# Fitting a minibinder to a Sulfurovum rubrerythrin-domain protein

A phenylalanine sits in the middle of this helical binding site, its ring surrounded by a mixture of hydrophobic and charged side chains. It belongs to our target, a rubrerythrin diiron-binding domain-containing protein from Sulfurovum sp.

Target sequence: MKKEFPNITLTQEAQDALTLFLFEESYKEYELIMVYNYSKANSNNAFLNRIFQILVDESFFHLRSFGQMMAQMGILGVPRSLMEEIYKFDNLEQFLKDGIQEEIGAKEECKRLADAVSSSSEHFASFFNFINNQENYHIALMEEALEHITKN

The starting binder, 70 residues long: MKKKITWEDLDKRQRAMQLIQALLDIIDSDDDDNFGPVLDLLLFLMDSSDDDDLKELLKDFLKYFYELYR

The predicted pose of the binder on its target:
Amino acid sequence: MKKEFPNITLTQEAQDALTLFLFEESYKEYELIMVYNYSKANSNNAFLNRIFQILVDESFFHLRSFGQMMAQMGILGVPRSLMEEIYKFDNLEQFLKDGIQEEIGAKEECKRLADAVSSSSEHFASFFNFINNQENYHIALMEEALEHITKN
Amino acid sequence: MKKKITWEDLDKRQRAMQLIQALLDIIDSDDDDNFGPVLDLLLFLMDSSDDDDLKELLKDFLKYFYELYR
């Protein structure tokens, strides 16, 4: 069985754009993991906590996958650690609203990247299409969580 | 109209993602004994689901997975 990504040949411009995306999205996925895992630990709402757990688990999947791509491209960086004030947020409603917009942006960029690499690597294109699909569900989950928080 | 997310939707999603992760872990560990059974469970989940969004997710994953094996 093949256990690694196949070799890819990309223009330097495409490789630079992909590298920048992978670094920036890794920071966002790490932030999501920390905030929602903390929110789950401080909530008694079982349904909301299940939503947060799915978001955390799927964001960790993204982070694992992005790290594997960076390694295959020979990139030797790791995302910076988050500042502790991320754990001190006091407005989960606003964090969810901002998160929805961030997921929409990531979804659009995944589609753009899939299209950009499709003639060079079906492997990467298929991956970004899969991630783009996951982002749709994450938006739906965040919208559902937002409804749970704003209903009295 | 906004789709209402139920406990069953969450359970199916988590099971699908668990199977996806298991397949990738099987590849990483070269675990040939579990490949067939886990793939069969994923295909069964995809075929039996009435959730079109879940079916599309699994179809996209299988396309990625197939390219990984080429």
């Amino acid at each position: 069985m093949k256990k690694e990504f196949p070799n890819i040949t990309l223009t330097q411009e495409a490789q630079d754009a992909l590298t920048l995306f992978l670094f920036e999205e890794s920071y966002k996925e790490y932030e999501l993991i920390m905030v929602y895992n903390y929110s789950k630990a401080n909530s008694n709402n079982a349904f909301l906590n299940r939503i947060f757990q799915i978001l955390v688990d799927e964001s960790f999947f993204h982070l694992r996958s992005f790290g594997q791509m960076m390694a295959q491209m020979g990139i030797l960086g790791v995302p910076r650690s988050l500042m502790e004030e991320i754990y001190k947020f006091d407005n989960l409603e606003q964090f969810l609203k901002d998160g929805i917009q961030e997921e929409i942006g990531a979804k659009e960029e995944c589609k753009r990247l899939a299209d950009a690499v499709s003639s060079s690597s079906e492997h990467f294109a298929s991956f970004f299409n899969f991630i783009n699909n996951q982002e749709n569900y994450h938006i739906a989950l965040m919208e559902e969580a937002l409804e749970h928080i704003t209903k009295n | 109209m906004k789709k209402k997310i139920t406990w069953e939707d969450l359970d199916k999603r988590q099971r699908a993602m668990q199977l996806i992760q298991a397949l990738l872990d099987i590849i990483d560990s070269d675990d040939d004994d579990n490949f067939g059974p886990v793939l069969d469970l994923l295909l069964f989940l995809m075929d039996s689901s009435d959730d079109d969004d879940l079916k599309e997710l699994l179809k996209d994953f299988l396309k990625y997975f197939y390219e990984l094996y080429r």

All structures and binding effects here are computed, so experiments might tell a different story.

The binder's first helix runs along the target from Phe47 to Arg64, passing that central ring, Phe61. Its third helix lies against the target helix carrying His123 and Phe130, while its N-terminal loop reaches target Glu144 and Glu147. Each design is compared with the parent sequence, meaning the best one so far.

## Lys2→Arg/Leu24→Ala/Leu57→Met

Consider Lys2→Arg/Leu24→Ala/Leu57→Met. Relative to the starting sequence, predicted affinity is raised. In the binder's loop, Lys2 pairs only with target Glu147, whereas arginine's broad guanidinium also reaches Glu144 and the backbone of Glu143. On helix 1, Ala24 still touches target Phe61, and its backbone now hydrogen-bonds to Arg64. On helix 3, Met57 keeps leucine's target partners, Phe130, Asn133 and Gln134. The richer polar network may explain the gain, and all three substitutions are carried forward.

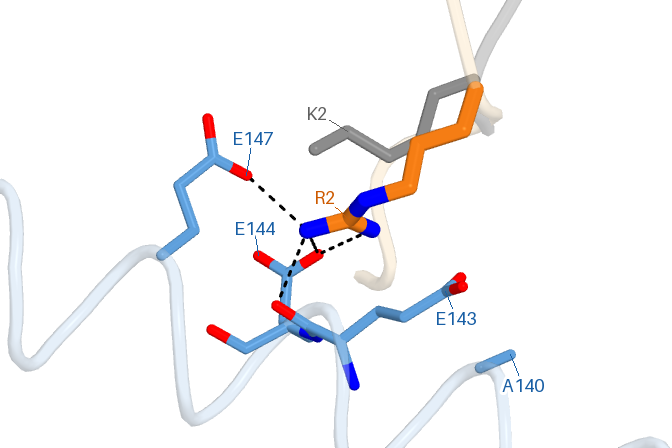
Lys2→Arg beside target Glu143, Glu144 and Glu147, with the old side chain gray, the new one orange and target residues blue. The close-ups each come from a single predicted structure, whose polar contacts are dashed; a bond that most other predictions lack is treated as absent in the text.

## Ile27→Val/Asp60→Leu/Phe61→Tyr/Leu68→Ala

With Ile27→Val/Asp60→Leu/Phe61→Tyr/Leu68→Ala, computed binding comes out stronger than for the parent sequence. Leu60 replaces a carboxylate beside target Phe130 and extends the packing to Asn133, plausibly a better match for an aromatic surface. Binder Tyr61 keeps a ring against target Phe61 and Phe130. Val27 shifts from target Lys3 to Met1, and Ala68 largely withdraws from target Lys3, Phe5 and His123. All four are kept.

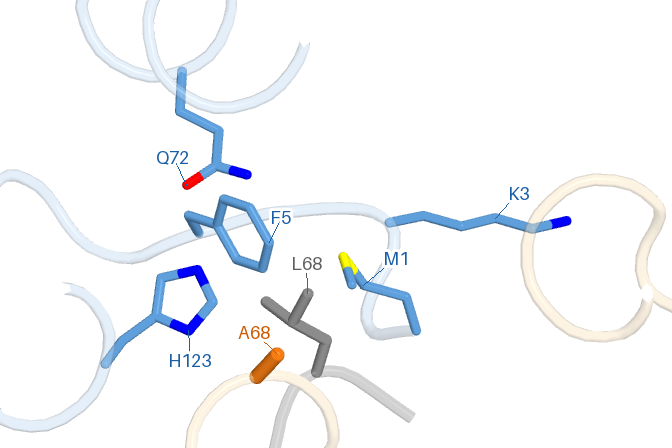
Leu68→Ala near target Lys3, Phe5 and His123.

## Asp53→Gln/Tyr64→Val/Glu67→Leu

As far as binding goes, Asp53→Gln/Tyr64→Val/Glu67→Leu is predicted to be beneficial. All three sit on helix 3. Leu67 lies against target Glu122 and His123 as the glutamate did, but presumably without the repulsion between neighboring acids. Gln53 finds target Tyr137, where aspartate had no steady partner. Val64 gives up target His123 while retaining Ser126 and Phe127. This design becomes the parent sequence.

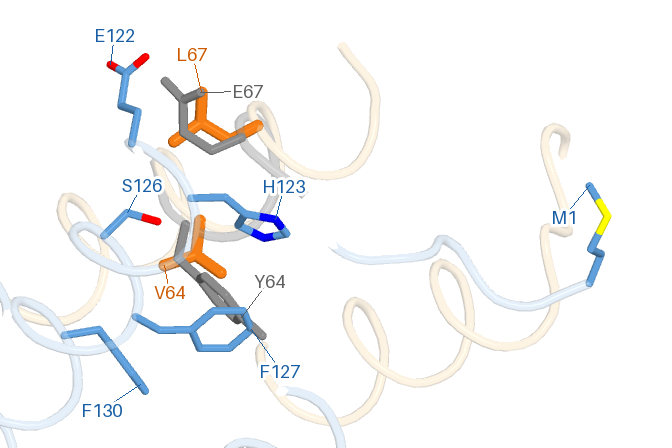
Tyr64→Val/Glu67→Leu with target Glu122, His123, Ser126 and Phe127.

## Thr6→Asp/Ala24→Glu/Asp28→Ser

Relative to the parent sequence, Thr6→Asp/Ala24→Glu/Asp28→Ser makes the modelled interaction much weaker. No reliable bound arrangement emerges, so we can reason only from the old contacts. Glu24 would put a charge where alanine nestles against target Phe61, and Ser28 cannot reproduce aspartate's salt bridge to target Arg64. Binder Thr6 only grazes target Phe47.

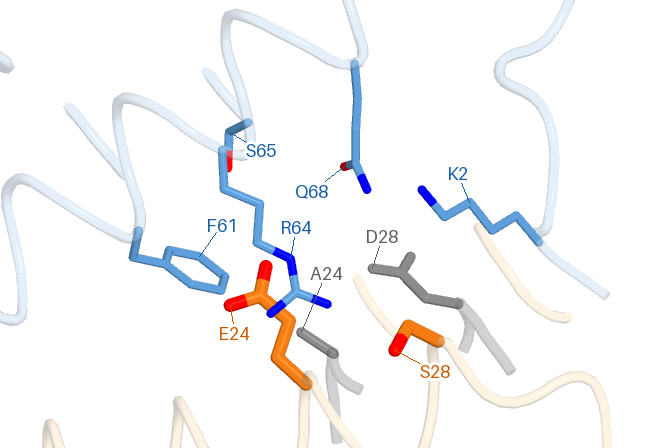
Ala24→Glu/Asp28→Ser laid onto the parent's pose, near target Phe61, Arg64 and Gln68.

## Arg13→Lys/Glu56→Leu/Ala68→Trp

With Arg13→Lys/Glu56→Leu/Ala68→Trp introduced, predicted affinity falls sharply, and the binder cannot be placed with confidence. In the parent, Arg13 on helix 1 lies against target Ile54 and Tyr137 and pairs with Glu58. Lysine keeps the charge but lacks the flat guanidinium, which may matter here. Binder Glu56 and Ala68 are marginal contacts, although a bulky tryptophan at 68 could crowd the target.

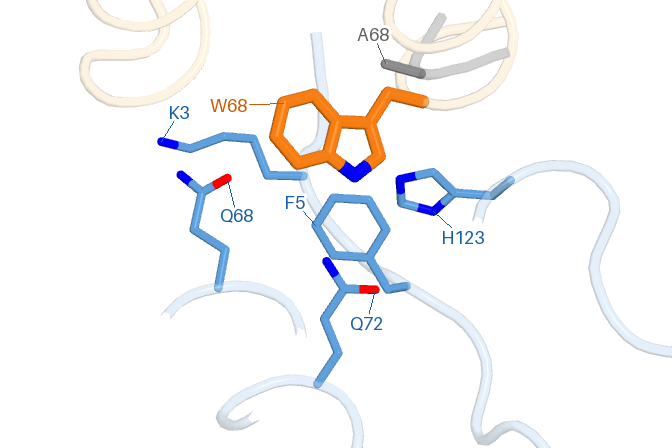
Ala68→Trp among target Lys3, Phe5, Gln72 and His123.

## Arg13→Ile/Ser29→Thr/Tyr61→Ile

The Arg13→Ile/Ser29→Thr/Tyr61→Ile design is expected to be a weaker binder than the parent sequence. Ile13 preserves the packing against target Ile54 and Tyr137 but forfeits the Glu58 salt bridge, a likely cost. Ile61 still meets target Phe61 and Phe130, and position 29 stays out of contact. Helix 1 loses some packing elsewhere, and new hydrogen bonds involving the backbone apparently fail to compensate.

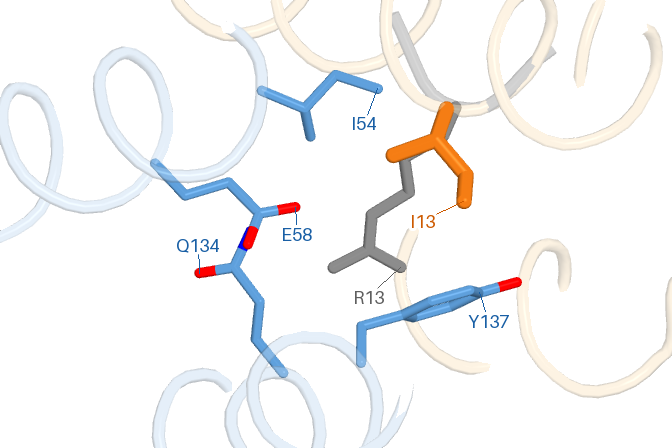
Arg13→Ile with target Ile54, Glu58 and Tyr137.

## Arg2→Tyr/Leu10→Ala/Asp30→Ser

Consider Arg2→Tyr/Leu10→Ala/Asp30→Ser. Predicted affinity is greatly lowered relative to the parent sequence, and the bound geometry is uncertain. The parent's Leu10, on helix 1, fills a patch formed by target Phe47, Arg50, Ile51 and Ile54, which alanine would probably leave underpacked. Tyr2 would also lack the charge that suits target Glu144 and Glu147. Binder Asp30 has little contact to lose.

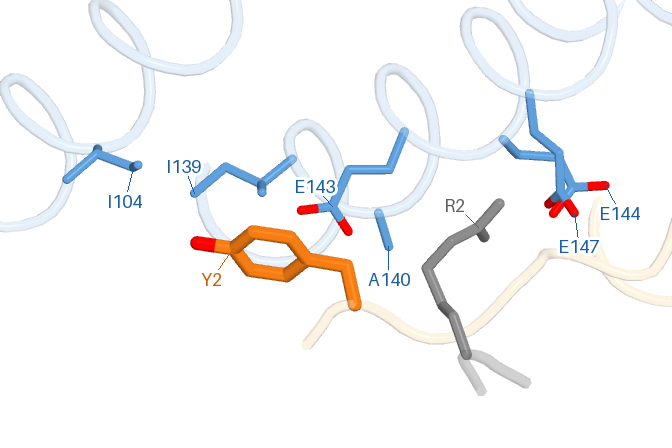
Arg2→Tyr laid onto the parent's pose, beside target Glu143, Glu144 and Glu147.

## Asp28→Phe/Lys63→Asp/Ala68→His

With Asp28→Phe/Lys63→Asp/Ala68→His, computed binding comes out about equal to that of the parent sequence, which stays in place. Phe28 surrenders the polar bonds to target Arg64 and Gln68, and Asp63 loses the salt bridge to target Glu122. His68 adds a backbone hydrogen bond with target Lys3. The contacts do not readily explain the tie, though these peripheral salt bridges may be worth little.

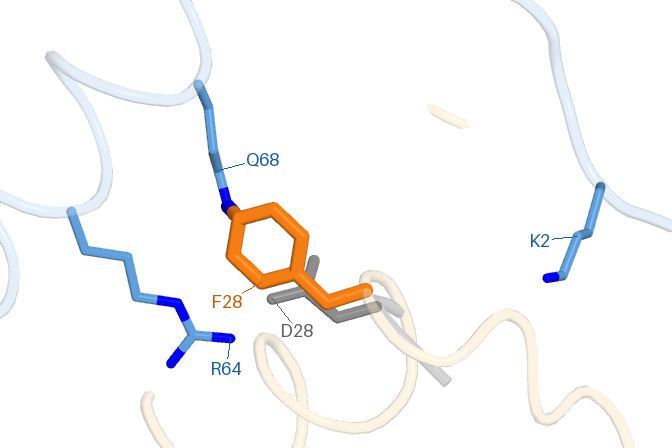
Asp28→Phe near target Lys2, Arg64 and Gln68.

## Asp9→Phe/Met17→His/Asp28→Trp

For predicted binding, Asp9→Phe/Met17→His/Asp28→Trp is strongly detrimental. Yet helix 1 gains contacts: Phe9 settles on target Tyr137, and Trp28 trades its predecessor's polar bonds for packing against target Phe5, Gln68, Gln72 and Phe127. His17 stays beside target Glu58 and Phe61 and reaches Asp57. A rigid, polar ring may suit this central spot less well than methionine, and helix 3 also loses some packing.

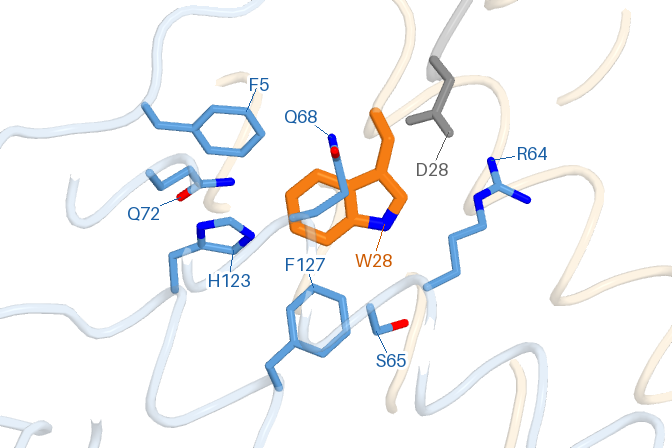
Asp28→Trp among target Phe5, Arg64, Gln68, Gln72 and Phe127.

## Lys3→Gln/Ser29→Ile/Tyr61→Phe

Relative to the parent sequence, Lys3→Gln/Ser29→Ile/Tyr61→Phe makes the predicted interaction far weaker. Binder positions 3 and 29 have no steady partners before or after, which draws suspicion to position 61. Without its hydroxyl, the ring leaves target Phe61 and only brushes Phe130, while binder Ala24, Lys63 and Leu67 also lose contacts. Phenylalanine reached both rings in the starting binder, so its fit seems to depend on context.

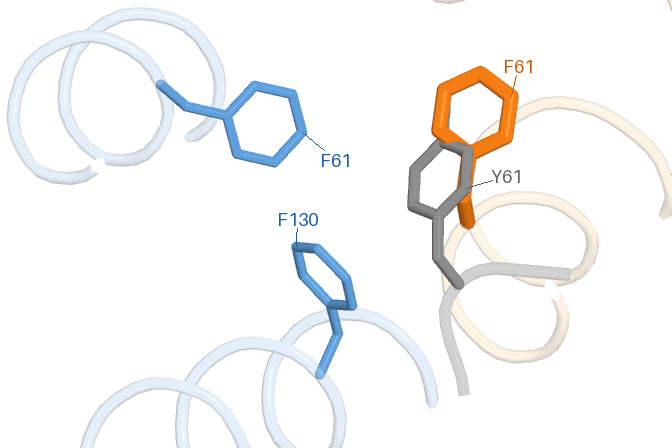
Binder Tyr61→Phe facing target Phe61 and Phe130.

## Arg2→Asp/Trp7→Tyr/Asp25→Pro

With Arg2→Asp/Trp7→Tyr/Asp25→Pro introduced, modelled affinity drops steeply. Asp2 disengages from the target's glutamates, as one would expect of like charges. Tyr7 holds target Phe47 and hydrogen-bonds to its backbone, but lacks tryptophan's reach to Ala46 and Arg50. Pro25 loses the salt bridge to target Arg64 and may distort helix 1, since neighboring Ala24 loses its contacts too.

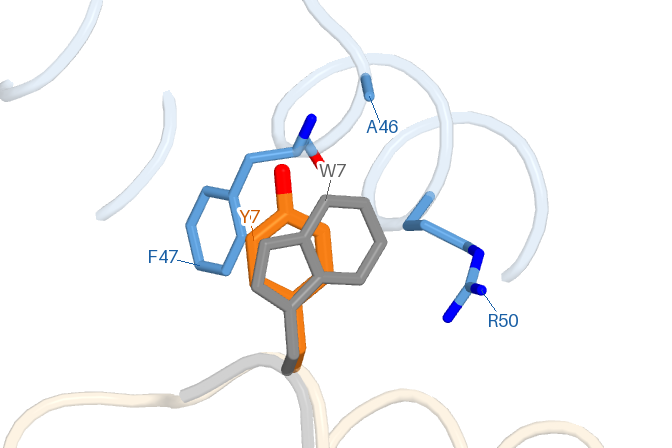
Trp7→Tyr beside target Ala46, Phe47 and Arg50.

## Lys4→Leu/Leu10→Met/Glu56→Trp

The Lys4→Leu/Leu10→Met/Glu56→Trp design is predicted to bind far more weakly than the parent sequence, and yields no trustworthy complex. In the parent, Lys4 and Glu56 merely skim target Glu144 and Asn133, respectively, whereas Leu10 is well seated. Unbranched methionine might fit poorly against target Ile51 and Ile54, but swapping two charges for hydrophobic groups could also be responsible.

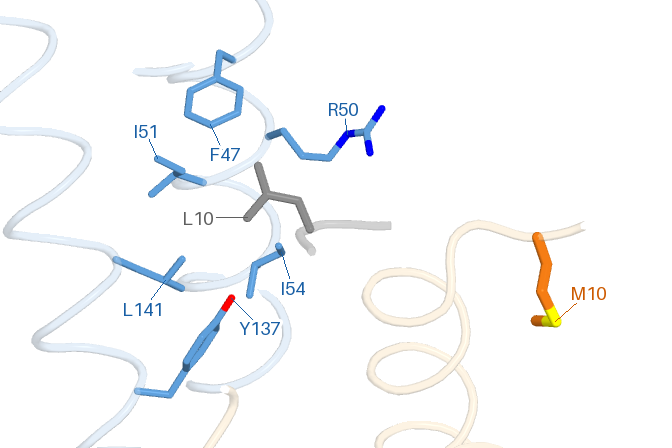
Leu10→Met laid onto the parent's pose, with target Phe47, Arg50, Ile51 and Ile54.

## Met17→Gln/Leu60→Met/Tyr61→Leu/Leu67→Val

Take Met17→Gln/Leu60→Met/Tyr61→Leu/Leu67→Val. Against the parent sequence, computed affinity is much lower. Gln17 gains a hydrogen bond to target Gln134, but binder positions 17, 24 and 61 all let go of target Phe61. Uncovering that ring is a plausible cause. Met60 also loses target Asn129, while Val67 keeps leucine's partners.

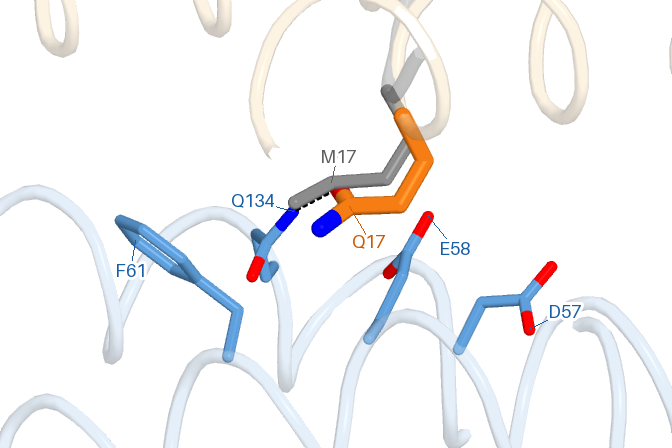
Met17→Gln with target Asp57, Glu58, Phe61 and Gln134.

## Gln21→Arg/Asp28→Arg/Tyr61→Leu/Arg70→Asp

With Gln21→Arg/Asp28→Arg/Tyr61→Leu/Arg70→Asp, predicted binding comes out far weaker than for the parent sequence. Arg28 brings a positive charge close to target Arg64, probably turning attraction into repulsion, and the terminal Asp70 abandons the salt bridge to target Glu122. Arg21 loses even glutamine's light contact. Leu61 again reaches target Phe130 but not Phe61.

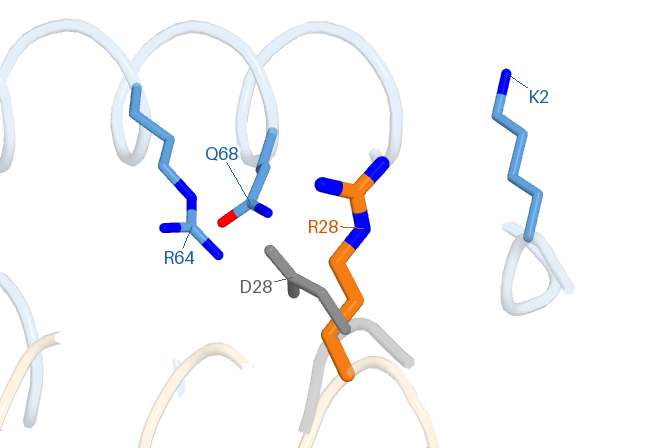
Asp28→Arg near target Lys2, Arg64 and Gln68.

## Trp7→Ala/Gln14→Leu/Ser29→Asn/Asp30→Gly

As far as modelled binding goes, Trp7→Ala/Gln14→Leu/Ser29→Asn/Asp30→Gly is detrimental. Ala7 cannot cover target Ala46, Phe47 and Arg50 as the indole does. Leu14 adds packing against target Gln53 but cannot keep glutamine's hydrogen bond to Arg50. Binder positions 29 and 30 make no lasting contact, so the looser grip around target Arg50 seems the likelier explanation.

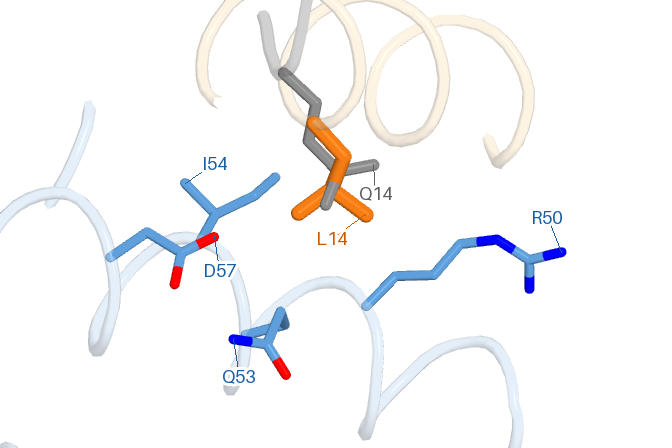
Gln14→Leu beside target Arg50, Gln53 and Ile54.

## Lys3→Arg/Arg13→Gly/Val27→Thr

Relative to the parent sequence, Lys3→Arg/Arg13→Gly/Val27→Thr is predicted to weaken the interaction. Gly13 gives up target Ile54 and Glu58, scarcely reaches Tyr137, and may also destabilize helix 1. Binder Arg3 remains unengaged, and Thr27, like valine, only skims the target's N terminus. The result again suggests that Arg13 is useful.

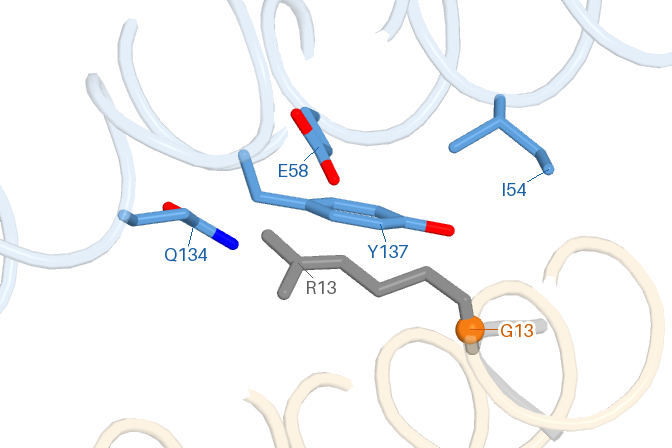
Arg13→Gly with target Ile54, Glu58 and Tyr137.

## Leu10→Val/Ile20→Val/Val27→Leu/Asp28→Ser

With Leu10→Val/Ile20→Val/Val27→Leu/Asp28→Ser introduced, expected affinity falls a long way, leaving no dependable picture of the complex. The valines shorten two packed side chains, Leu10 against target Ile51 and Ile54, and Ile20 against target Phe61 and Phe130. Small gaps at both could add up. Ser28 also removes a charge facing target Arg64, while binder position 27 is peripheral in the parent.

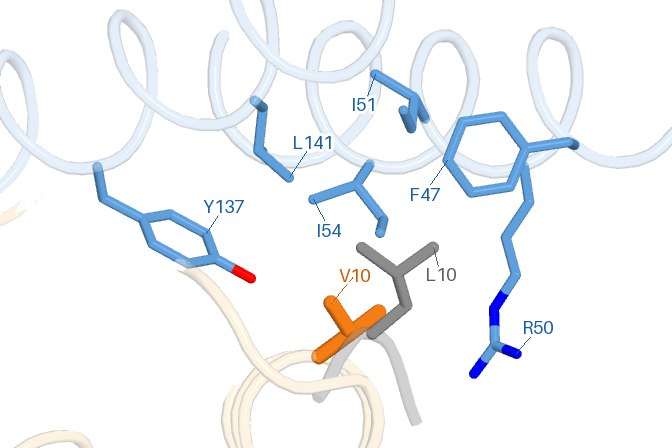
Leu10→Val among target Phe47, Arg50, Ile51 and Ile54.

## Thr6→Ile/Tyr61→Asn/Tyr69→Arg

The Thr6→Ile/Tyr61→Asn/Tyr69→Arg design is computed to be a much weaker binder than the parent sequence, and its placement is unresolved. Small, polar asparagine is unlikely to span target Phe61 and Phe130 as tyrosine does. The parent's Thr6 and Tyr69 make only glancing contacts, though Arg69 could bring a like charge toward target Lys3.

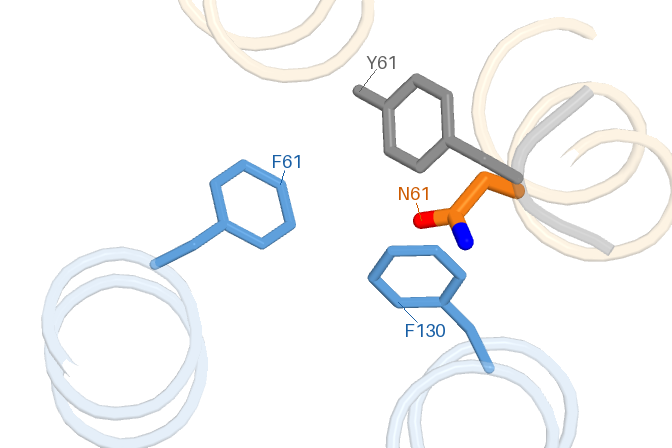
Tyr61→Asn laid onto the parent's pose, facing target Phe61 and Phe130.

## Lys3→Met/Asp28→Asn/Glu56→Ile/Tyr61→Ile

Consider Lys3→Met/Asp28→Asn/Glu56→Ile/Tyr61→Ile. Relative to the parent sequence, predicted affinity is lowered. Asn28 keeps the hydrogen bond to target Gln68 but loses the Arg64 salt bridge, while contacts at binder positions 3 and 56 remain minimal or absent. Ile61 touches target Phe61 and Phe130, yet binder Ile20 and Ala24 each lose packing on those rings, suggesting a subtly poorer seat for helix 1.

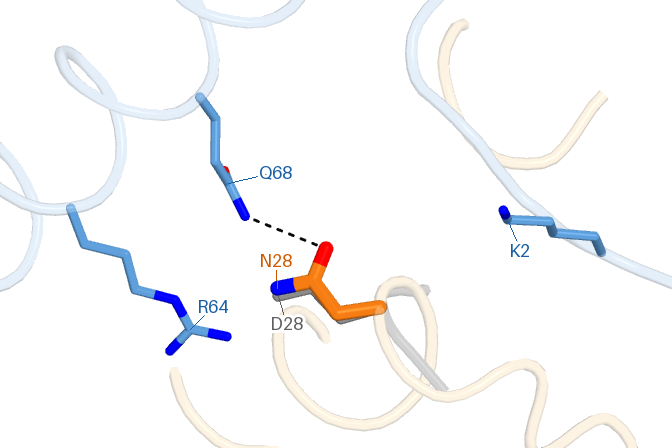
Asp28→Asn near target Lys2, Arg64 and Gln68.

## What the predictions favor

The best design is the third, combining Lys2→Arg/Leu24→Ala/Leu57→Met, Ile27→Val/Asp60→Leu/Phe61→Tyr/Leu68→Ala and Asp53→Gln/Tyr64→Val/Glu67→Leu. Its interface is confidently modelled, and it is predicted to bind far better than the start.

Final sequence: MRKKITWEDLDKRQRAMQLIQALADIVDSDDDDNFGPVLDLLLFLMDSSDDDQLKEMLKLYLKVFYLAYR

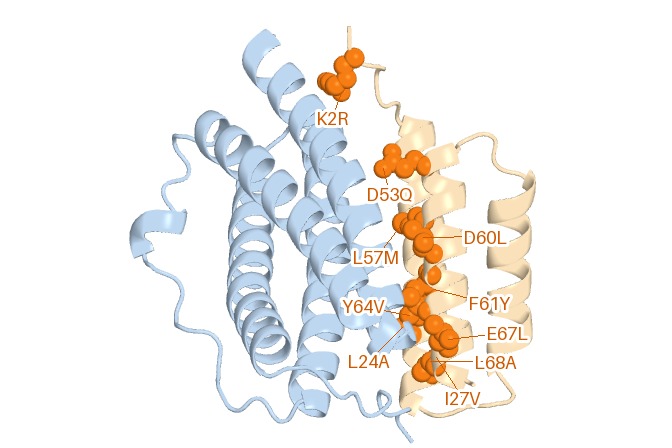
The final complex, target pale blue and binder pale orange, with side chains that differ from the start as orange spheres.

Because substitutions always come in groups, each positional preference is an inference. At the center, the predictions favor close hydrophobic cover of target Phe61 and Phe130, supplied by binder Met17, Ile20, Ala24, Met57, Leu60 and Tyr61. Every design replacing that tyrosine fares worse. Around target Phe47 and Ile54, they favor the binder's large aromatic Trp7 and branched Leu10.

Complementary charges surround this packing. Binder Arg13 meets target Glu58, binder Arg2 meets target Glu144 and Glu147, and binder Asp11 and Asp25 meet target Arg50 and Arg64, respectively. Beside target Glu122, a neutral residue at binder position 67 appears preferable to an acid. The salt bridges from binder Asp28 and Lys63 look more negotiable.

The predictions argue against shrinking the binder's side chains at 7, 10, 13, 20 and 61, putting polar groups at 17 or 24, and facing target Arg64 or Glu144 and Glu147 with like charges. They favor preserving the central fit over adding bulk at the rim.